The target is a GH15-like domain-containing protein from Alphaproteobacteria.

Target sequence: MTPTTRLDASLALAVRFRFDGQERLVRTMAAIDRELARGPLHYRYSGAAEEEGCFLACSFWMVEAKVLLGQREAAESALEGLIRILSAGYGVYPEMIDPETGDYLGNIPQGLTHLAAVHAIITFDEEREKA

Starting minibinder sequence: GRKLSNTEFQRKTLYYVKIVLEKIENGEIKINTYKDAKEFVLKFEDKLSPKGRIILQQIVDQFDKSKNKDKNYKELVVAAISPIIYDKLERYNQ

Backbone model:
Amino acid sequence: MTPTTRLDASLALAVRFRFDGQERLVRTMAAIDRELARGPLHYRYSGAAEEEGCFLACSFWMVEAKVLLGQREAAESALEGLIRILSAGYGVYPEMIDPETGDYLGNIPQGLTHLAAVHAIITFDEEREKA
Amino acid sequence: GRKLSNTEFQRKTLYYVKIVLEKIENGEIKINTYKDAKEFVLKFEDKLSPKGRIILQQIVDQFDKSKNKDKNYKELVVAAISPIIYDKLERYNQ
Repeated sequence: MTPTTRLDASLALAVRFRFDGQERLVRTMAAIDRELARGPLHYRYSGAAEEEGCFLACSFWMVEAKVLLGQREAAESALEGLIRILSAGYGVYPEMIDPETGDYLGNIPQGLTHLAAVHAIITFDEEREKA
Repeated sequence: GRKLSNTEFQRKTLYYVKIVLEKIENGEIKINTYKDAKEFVLKFEDKLSPKGRIILQQIVDQFDKSKNKDKNYKELVVAAISPIIYDKLERYNQ
């Protein structure tokens, strides 16, 4: 069922759990990038830019999803971009980042962000070894 | 050579966080409660730079105040081990 709000970047998690058909998941991921991305960062849902920064956990979920869907070059570029954005924070990852200023927003640290980042890099490297 | 690119630097940090989590899951590191998690991360305090110590203390203080700390104690581990590893790697990169 489509919600009354447009897109929610948490739908990227559907790829990890292998719900539904790959063609539909690819289209959903493309829509999320088109509407929610600011470089490697993603807003959580349509319209979030007026209320919040980009959500890092969702941005890492997008990296993981792209790897699993065979979009390795896009995933690598996004992963490197996220790591570069986070390199100034002494290894501490926040909940959100303001994509215009780079400011850390929300919870600092955010455990969910750290877990999402670990999952993304594990998936990225495991799929590299299969190639 | 010891020179790491920013990407290699952060990937190593994430890899060590992954290794710590795996050792907790397989029982090599016994962390079953928030108290265990806190004791584990604070063992590194004496080996950190002054900046690393301040960051670790701030993280622990924040999690101590969290309503969900007993359910989410692994979040303390990953959030704290990341800057601990970063601190060590940064000192070597200089």

Every structure and every effect described here is a computed prediction, and none has been measured.

## Gln62Lys

The first variant, Gln62Lys in the binder's third helix, is predicted to strengthen binding. The glutamine hydrogen-bonds to the backbone of target Pro109, whereas the lysine bonds to Asn107 and the backbone of Ile108 in the same target loop. A long, flexible side chain ending in a hydrogen-bond donor seems well suited to this loop. The variant becomes the parent sequence.

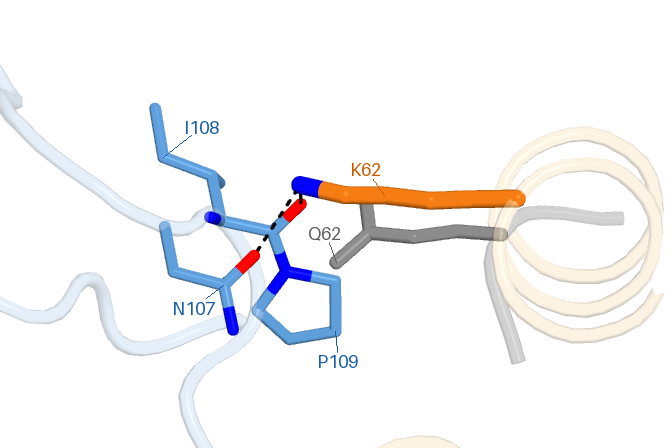
Gln62Lys beside target Asn107, Ile108 and Pro109, with the old side chain gray, the new one orange and the target's residues blue. The close-ups each come from a single predicted structure, whose polar contacts are dashed; the text follows the consensus of the predictions, so the two can differ.

## Lys62Leu

With Lys62Leu, computed binding goes down sharply. Leucine cannot make the lysine's hydrogen bonds and only grazes target Ile108 and Pro109, so it probably offers little in return. Binder Glu75 also loses its hold on target Gly111. Lysine stays.

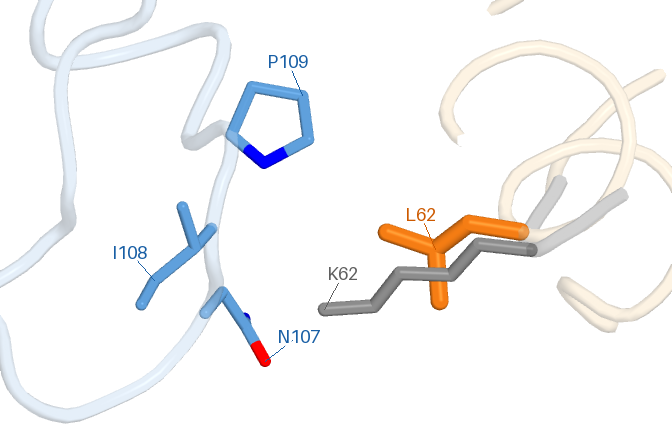
Lys62Leu with target Asn107, Ile108 and Pro109.

## Arg11Lys

Arg11Lys, in the binder's first helix, leaves the ranking essentially unchanged. The arginine rests on target Ile121 and forms a salt bridge with Asp125, though close to the like charge of Arg128. The lysine turns to target Glu80 and Ile83 instead. One salt bridge and hydrophobic contact appear to stand in for another, and the edit is not kept.

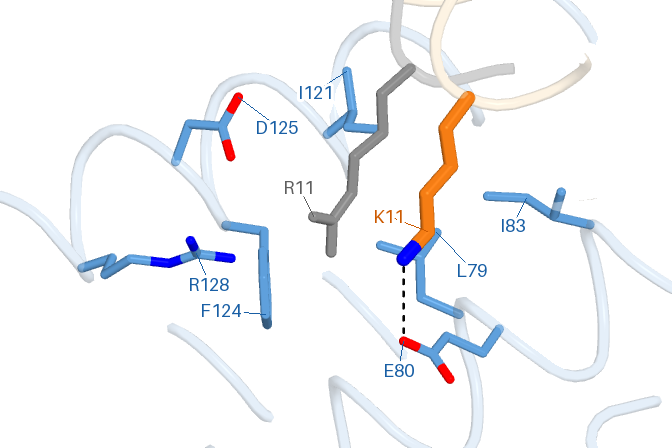
Arg11Lys among target Glu80, Ile83, Ile121, Asp125 and Arg128.

## Ala79Trp

The predicted effect of Ala79Trp, in the binder's fourth helix, is about neutral. Both side chains lie against target Pro109, so the large ring finds no new partner. Binder Lys62 loses its bond to target Asn107, and binder Glu75 lets go of target Gly111, without an evident net cost. The parent sequence keeps alanine.

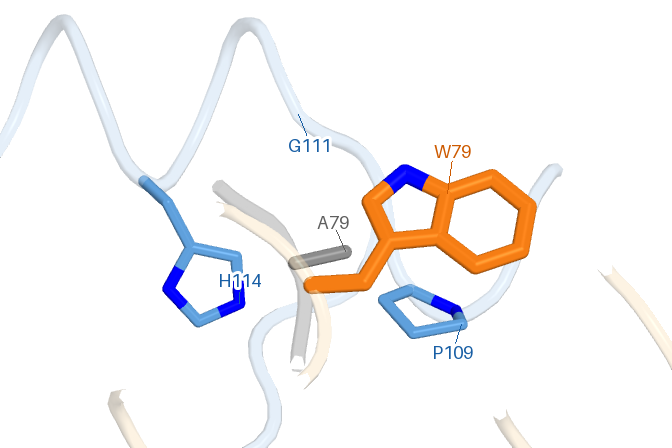
Ala79Trp with target Pro109, Gly111 and His114.

## Lys51Trp

Lys51Trp, in the binder's third helix, is strongly disfavored by the calculation. Lysine and tryptophan both lean on target Tyr90. Farther away, binder Glu75 and Val78 lose touch with target Gly111 while other contacts form. The rigid ring may shift how the binder sits, but the contacts do not explain so large a drop. The edit is dropped.

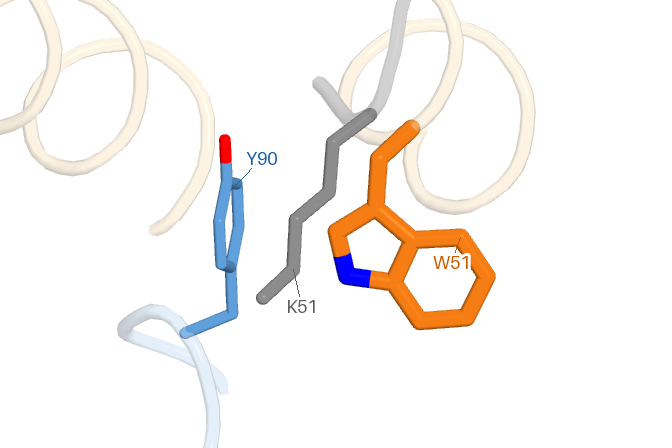
Lys51Trp next to target Tyr90.

## Glu75Ala

Glu75Ala, in the binder's fourth helix, ranks lower than the parent sequence. The glutamate lies against target Gly111 and hydrogen-bonds to its backbone, while alanine makes no lasting contact. Lost reach is a plausible cause, though Ala79Trp gave up the same contacts without penalty, so they may not be the whole explanation. Glutamate is retained.

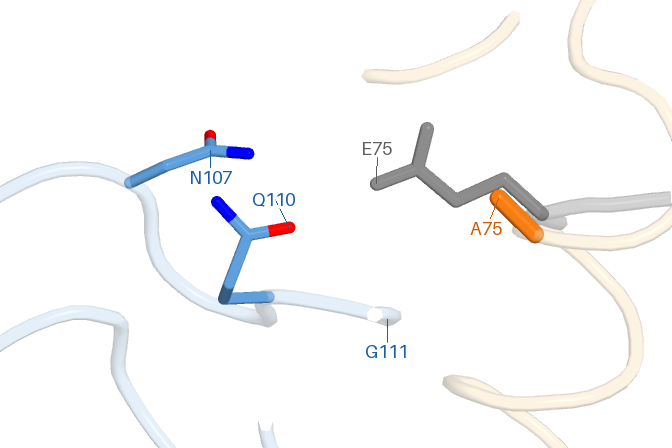
Glu75Ala near target Asn107, Gln110 and Gly111.

## Tyr15Phe, Val78Ile and Pro83Leu

Together, Tyr15Phe, Val78Ile and Pro83Leu are predicted to weaken binding. In the binder's first helix, position 15 loses its contact with target Ile122. In the fourth, position 78 trades target Gly111 for His114 while keeping Leu115, and position 83 trades target Gly91 for Tyr90 while keeping Val92. The larger side chains seem mostly to exchange partners. No single edit can be blamed, and none is kept.

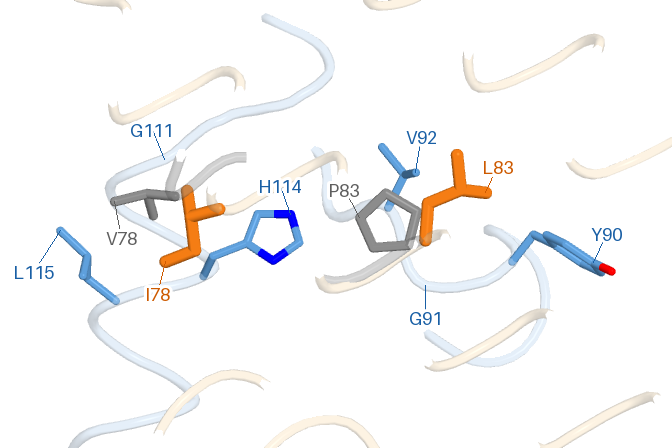
Val78Ile and Pro83Leu with target Tyr90, Gly91, Val92, Gly111, His114 and Leu115.

## Lys62His

Computed binding goes down with Lys62His. The histidine settles against target Pro109 and gives up the lysine's hydrogen bonds to Asn107 and Ile108. Although polar, it is shorter and stiffer, which suggests that reach matters here along with the ability to donate a hydrogen bond. The parent sequence stands.

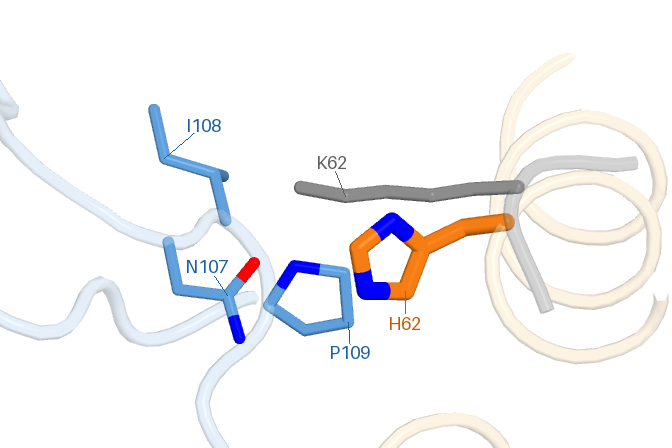
Lys62His with target Asn107, Ile108 and Pro109.

## Ser82Leu

Ser82Leu, in the binder's fourth helix, makes no clear difference to predicted binding. The serine's hydrogen bond to the backbone of target Gly91 gives way to leucine packing against Gly91, Tyr93 and His114. The backbone of binder Val78 gains a bond to target His114, while binder Glu75 leaves target Gly111. Gains and losses apparently balance, and serine remains.

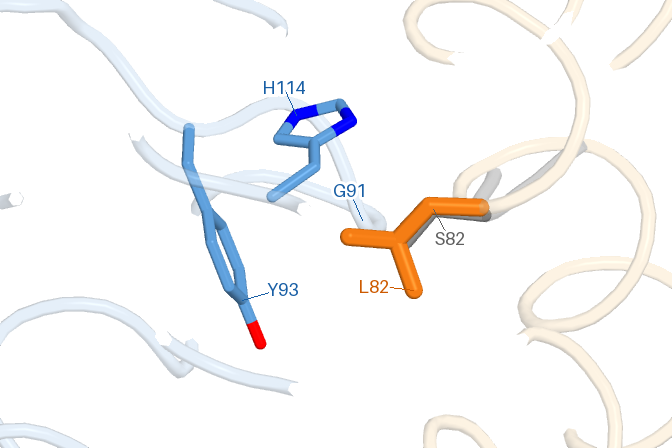
Ser82Leu with target Gly91, Tyr93 and His114.

## Leu21Tyr

The calculation favors Leu21Tyr, in the binder's first helix. The leucine hardly reaches target Leu115, but the tyrosine spreads across Leu115, Val118 and Ile122, a hydrophobic strip along a target helix. Covering that strip is the likely source of the gain. Other contacts rearrange too: binder Thr7 meets target Arg84, and binder Arg11 leaves target Asp125. This variant is the new parent sequence.

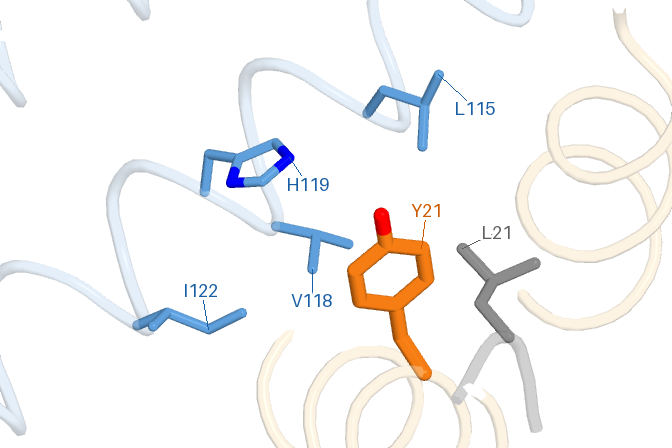
Leu21Tyr with target Leu115, Val118, His119 and Ile122.

## Ala79Tyr

Ala79Tyr ranks far lower. In this parent sequence the alanine touches target Pro109 and His114. The tyrosine contacts Pro109, Gln110 and Gly111, bonding to the Gly111 backbone, but leaves His114, and several contacts of the binder's first helix shift. The binder may be reseated unfavorably, though bulk alone is a poor explanation, since tryptophan was tolerated in the earlier parent sequence. Alanine stays.

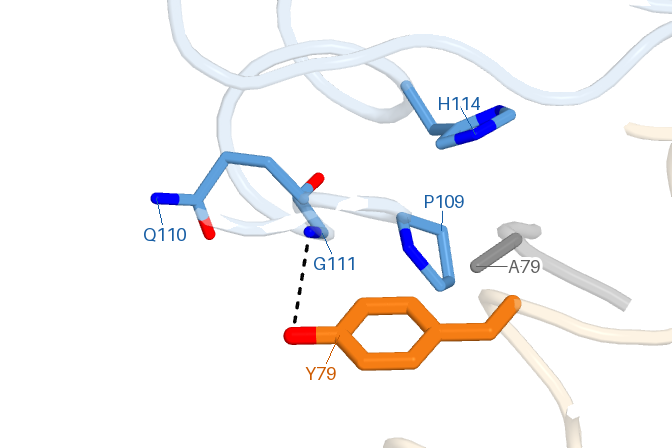
Ala79Tyr with target Pro109, Gln110, Gly111 and His114.

## Lys71Glu

Computed binding holds about level with Lys71Glu. Neither side chain at this position in the binder's fourth helix makes a persistent contact with the target, which probably explains why reversing the charge matters so little. The edit is not carried forward.

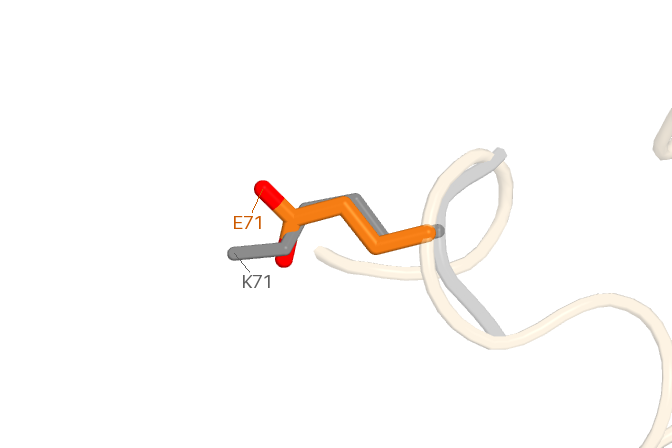
Lys71Glu, with no target residue close enough to be drawn.

## Leu14Glu

For Leu14Glu, in the binder's first helix, the predicted effect is strongly negative. The leucine nestles against target Ala117, Val118 and Ile121. Glutamate keeps Ile121 and hydrogen-bonds to target Tyr93, but loses the other hydrophobic partners. That bond probably cannot repay the lost packing and the cost of putting a charge on a nonpolar surface. Leucine is retained.

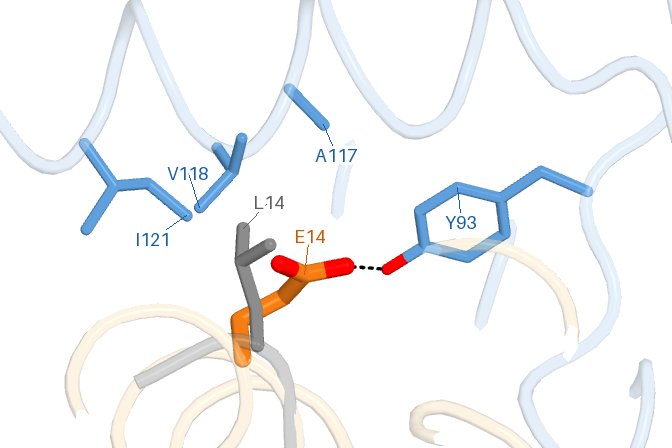
Leu14Glu with target Tyr93, Ala117, Val118 and Ile121.

## Arg11Ala, Lys51Val and Ala79Glu

The combination of Arg11Ala, Lys51Val and Ala79Glu is disfavored by the calculation. Binder position 11 still touches target Ile83 but loses the salt bridge it now makes with Glu80, and position 51 stays on target Tyr90. The new glutamate bonds to the backbone of target Gly111 and leaves His114, while binder Lys62 swaps its bonds to target Asn107 and Ile108 for one to the Pro109 backbone. Any of these changes could contribute, and all three edits are discarded.

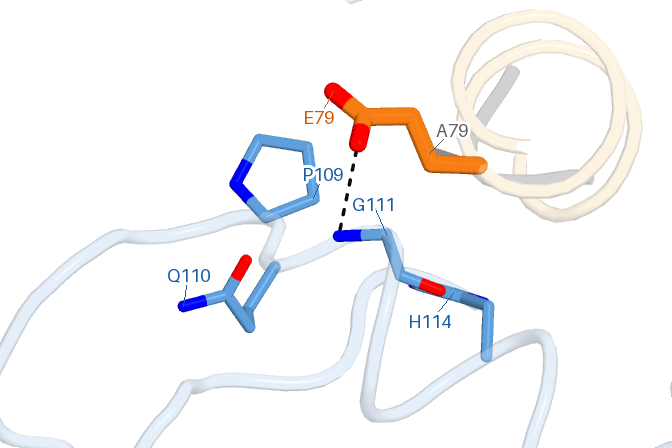
Ala79Glu with target Pro109, Gln110, Gly111 and His114.

## Leu14Ile, Phe63Met and Pro83His

Computed binding falls steeply when Leu14Ile, Phe63Met and Pro83His are made together. The isoleucine picks up target Ile83 and Tyr93 but loses Val118, and nearby binder Gln10 lets go of target Tyr93. The methionine loses the phenylalanine's faint contact with target Pro109. The histidine stays on target Val92 and replaces packing against Tyr90 with a bond to its backbone. The loss cannot be assigned to one edit, and the parent sequence is unchanged.

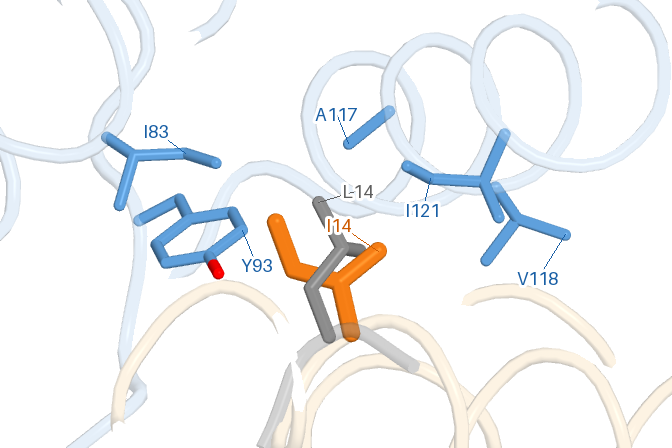
Leu14Ile with target Ile83, Tyr93, Ala117, Val118 and Ile121.

## Leu14Ser

Leu14Ser is predicted to weaken binding greatly. The serine still touches target Val118 and Ile121 but no longer reaches Ala117, and binder Arg11 swings from target Glu80 back to Asp125. Since a small neutral side chain fares poorly here, as glutamate did, the site seems to need leucine's hydrophobic bulk and not merely an absence of charge. Leucine stays.

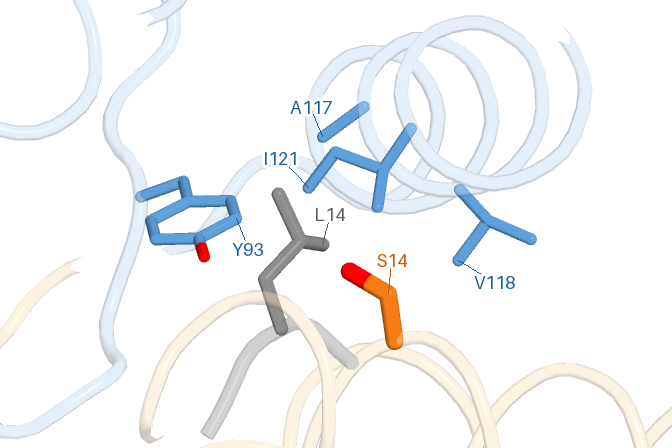
Leu14Ser with target Tyr93, Ala117, Val118 and Ile121.

## Gln10Tyr

The predicted effect of Gln10Tyr, in the binder's first helix, is negative. The glutamine lies against target Ile83, Ser87 and Tyr93 and hydrogen-bonds to Tyr93. The tyrosine leaves Tyr93 and bonds to the Ser87 backbone, while binder Asn6 and Thr7 lose their contacts with target Ser87 and Arg84. The ring may be too large for this end of the helix to sit closely. It is not kept.

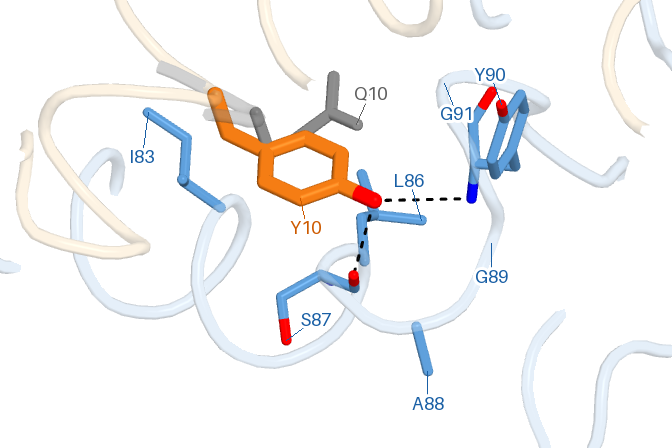
Gln10Tyr with target Ile83, Leu86, Ser87 and Tyr90.

## Gln10Thr, Val17Thr and Glu90Val

A variant carrying Gln10Thr, Val17Thr and Glu90Val ranks higher. Binder Thr10 fits against target Ile83, Leu86 and Ser87 without the bond to Tyr93, so that bond appears dispensable. Binder position 17 only brushes target Val118, before and after. In the fourth helix, binder position 90 gives up a hydrogen bond to target Tyr90 and has no stable contact. The compact threonine at 10 may help, but the edits are not tested separately. All three enter the parent sequence.

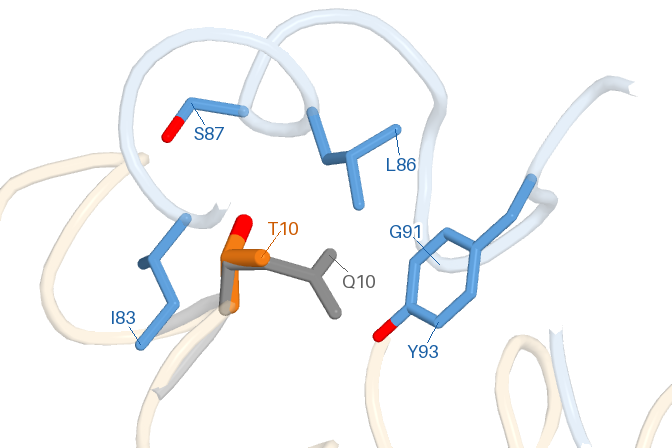
Gln10Thr with target Ile83, Leu86, Ser87 and Tyr93.

## Glu22Gln

Glu22Gln, in the binder's first helix, is neither favored nor disfavored to any clear degree. Both side chains rest on target Ile122, a contact that presumably depends on their similar shape more than on charge. Glutamate is kept.

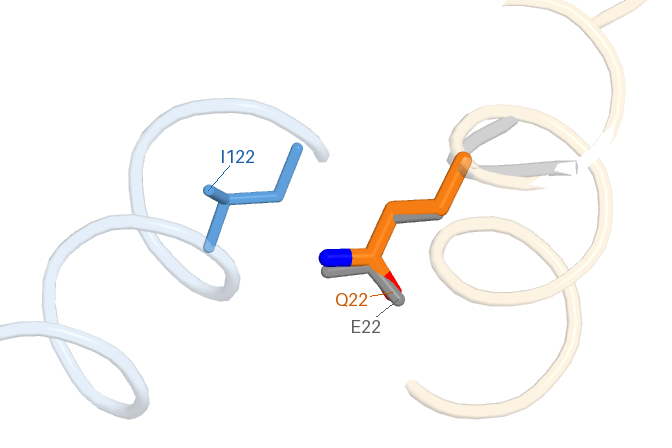
Glu22Gln next to target Ile122.

## What the predictions favor

The best design carries Gln10Thr, Val17Thr, Leu21Tyr, Gln62Lys and Glu90Val. It ranks far higher than the starting design, and its interface is predicted with confidence.

Final sequence: GRKLSNTEFTRKTLYYTKIVYEKIENGEIKINTYKDAKEFVLKFEDKLSPKGRIILQQIVDKFDKSKNKDKNYKELVVAAISPIIYDKLVRYNQ

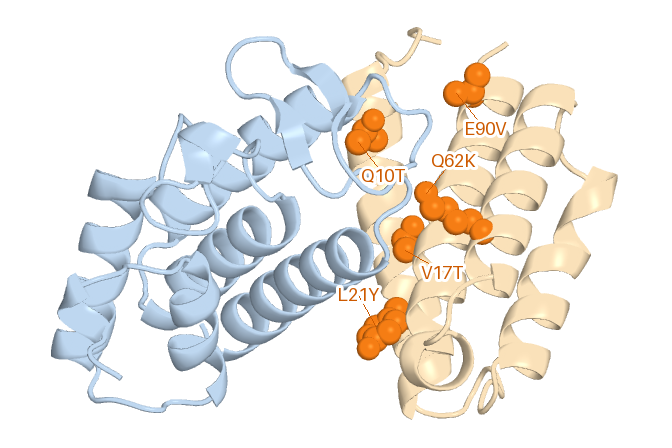
The final complex, with the target pale blue, the binder pale orange and the side chains that differ from the start as orange spheres.

On the target's helices, the predictions favor hydrophobic cover from the binder's first helix: leucine at 14 against target Ile83, Ala117 and Ile121, and tyrosine at 21 across target Leu115, Val118 and Ile122. Binder position 10 accommodates a compact threonine, though the evidence comes from a combined variant. Alongside, binder Arg11 and Lys18 form salt bridges with target Glu80 and Asp125, and lysine did about as well as arginine at 11.

At the target loop from Asn107 to Pro109, the preference is for a long hydrogen-bond donor, lysine, at binder position 62. Nearby, binder Glu75 is favored over alanine, and a small alanine suffices at 79. Target Tyr90 is held by binder Lys51, Ile55, Tyr86 and Asp87, of which only Lys51 was varied. Binder positions 22, 71 and 82 tolerate the alternatives tried.

The predictions argue against serine or glutamate at binder position 14, leucine or histidine at 62, tryptophan at 51, and tyrosine at 10 or 79. Among the aromatic rings introduced, the one that improves computed binding reaches a hydrophobic surface that the previous side chain left largely uncovered.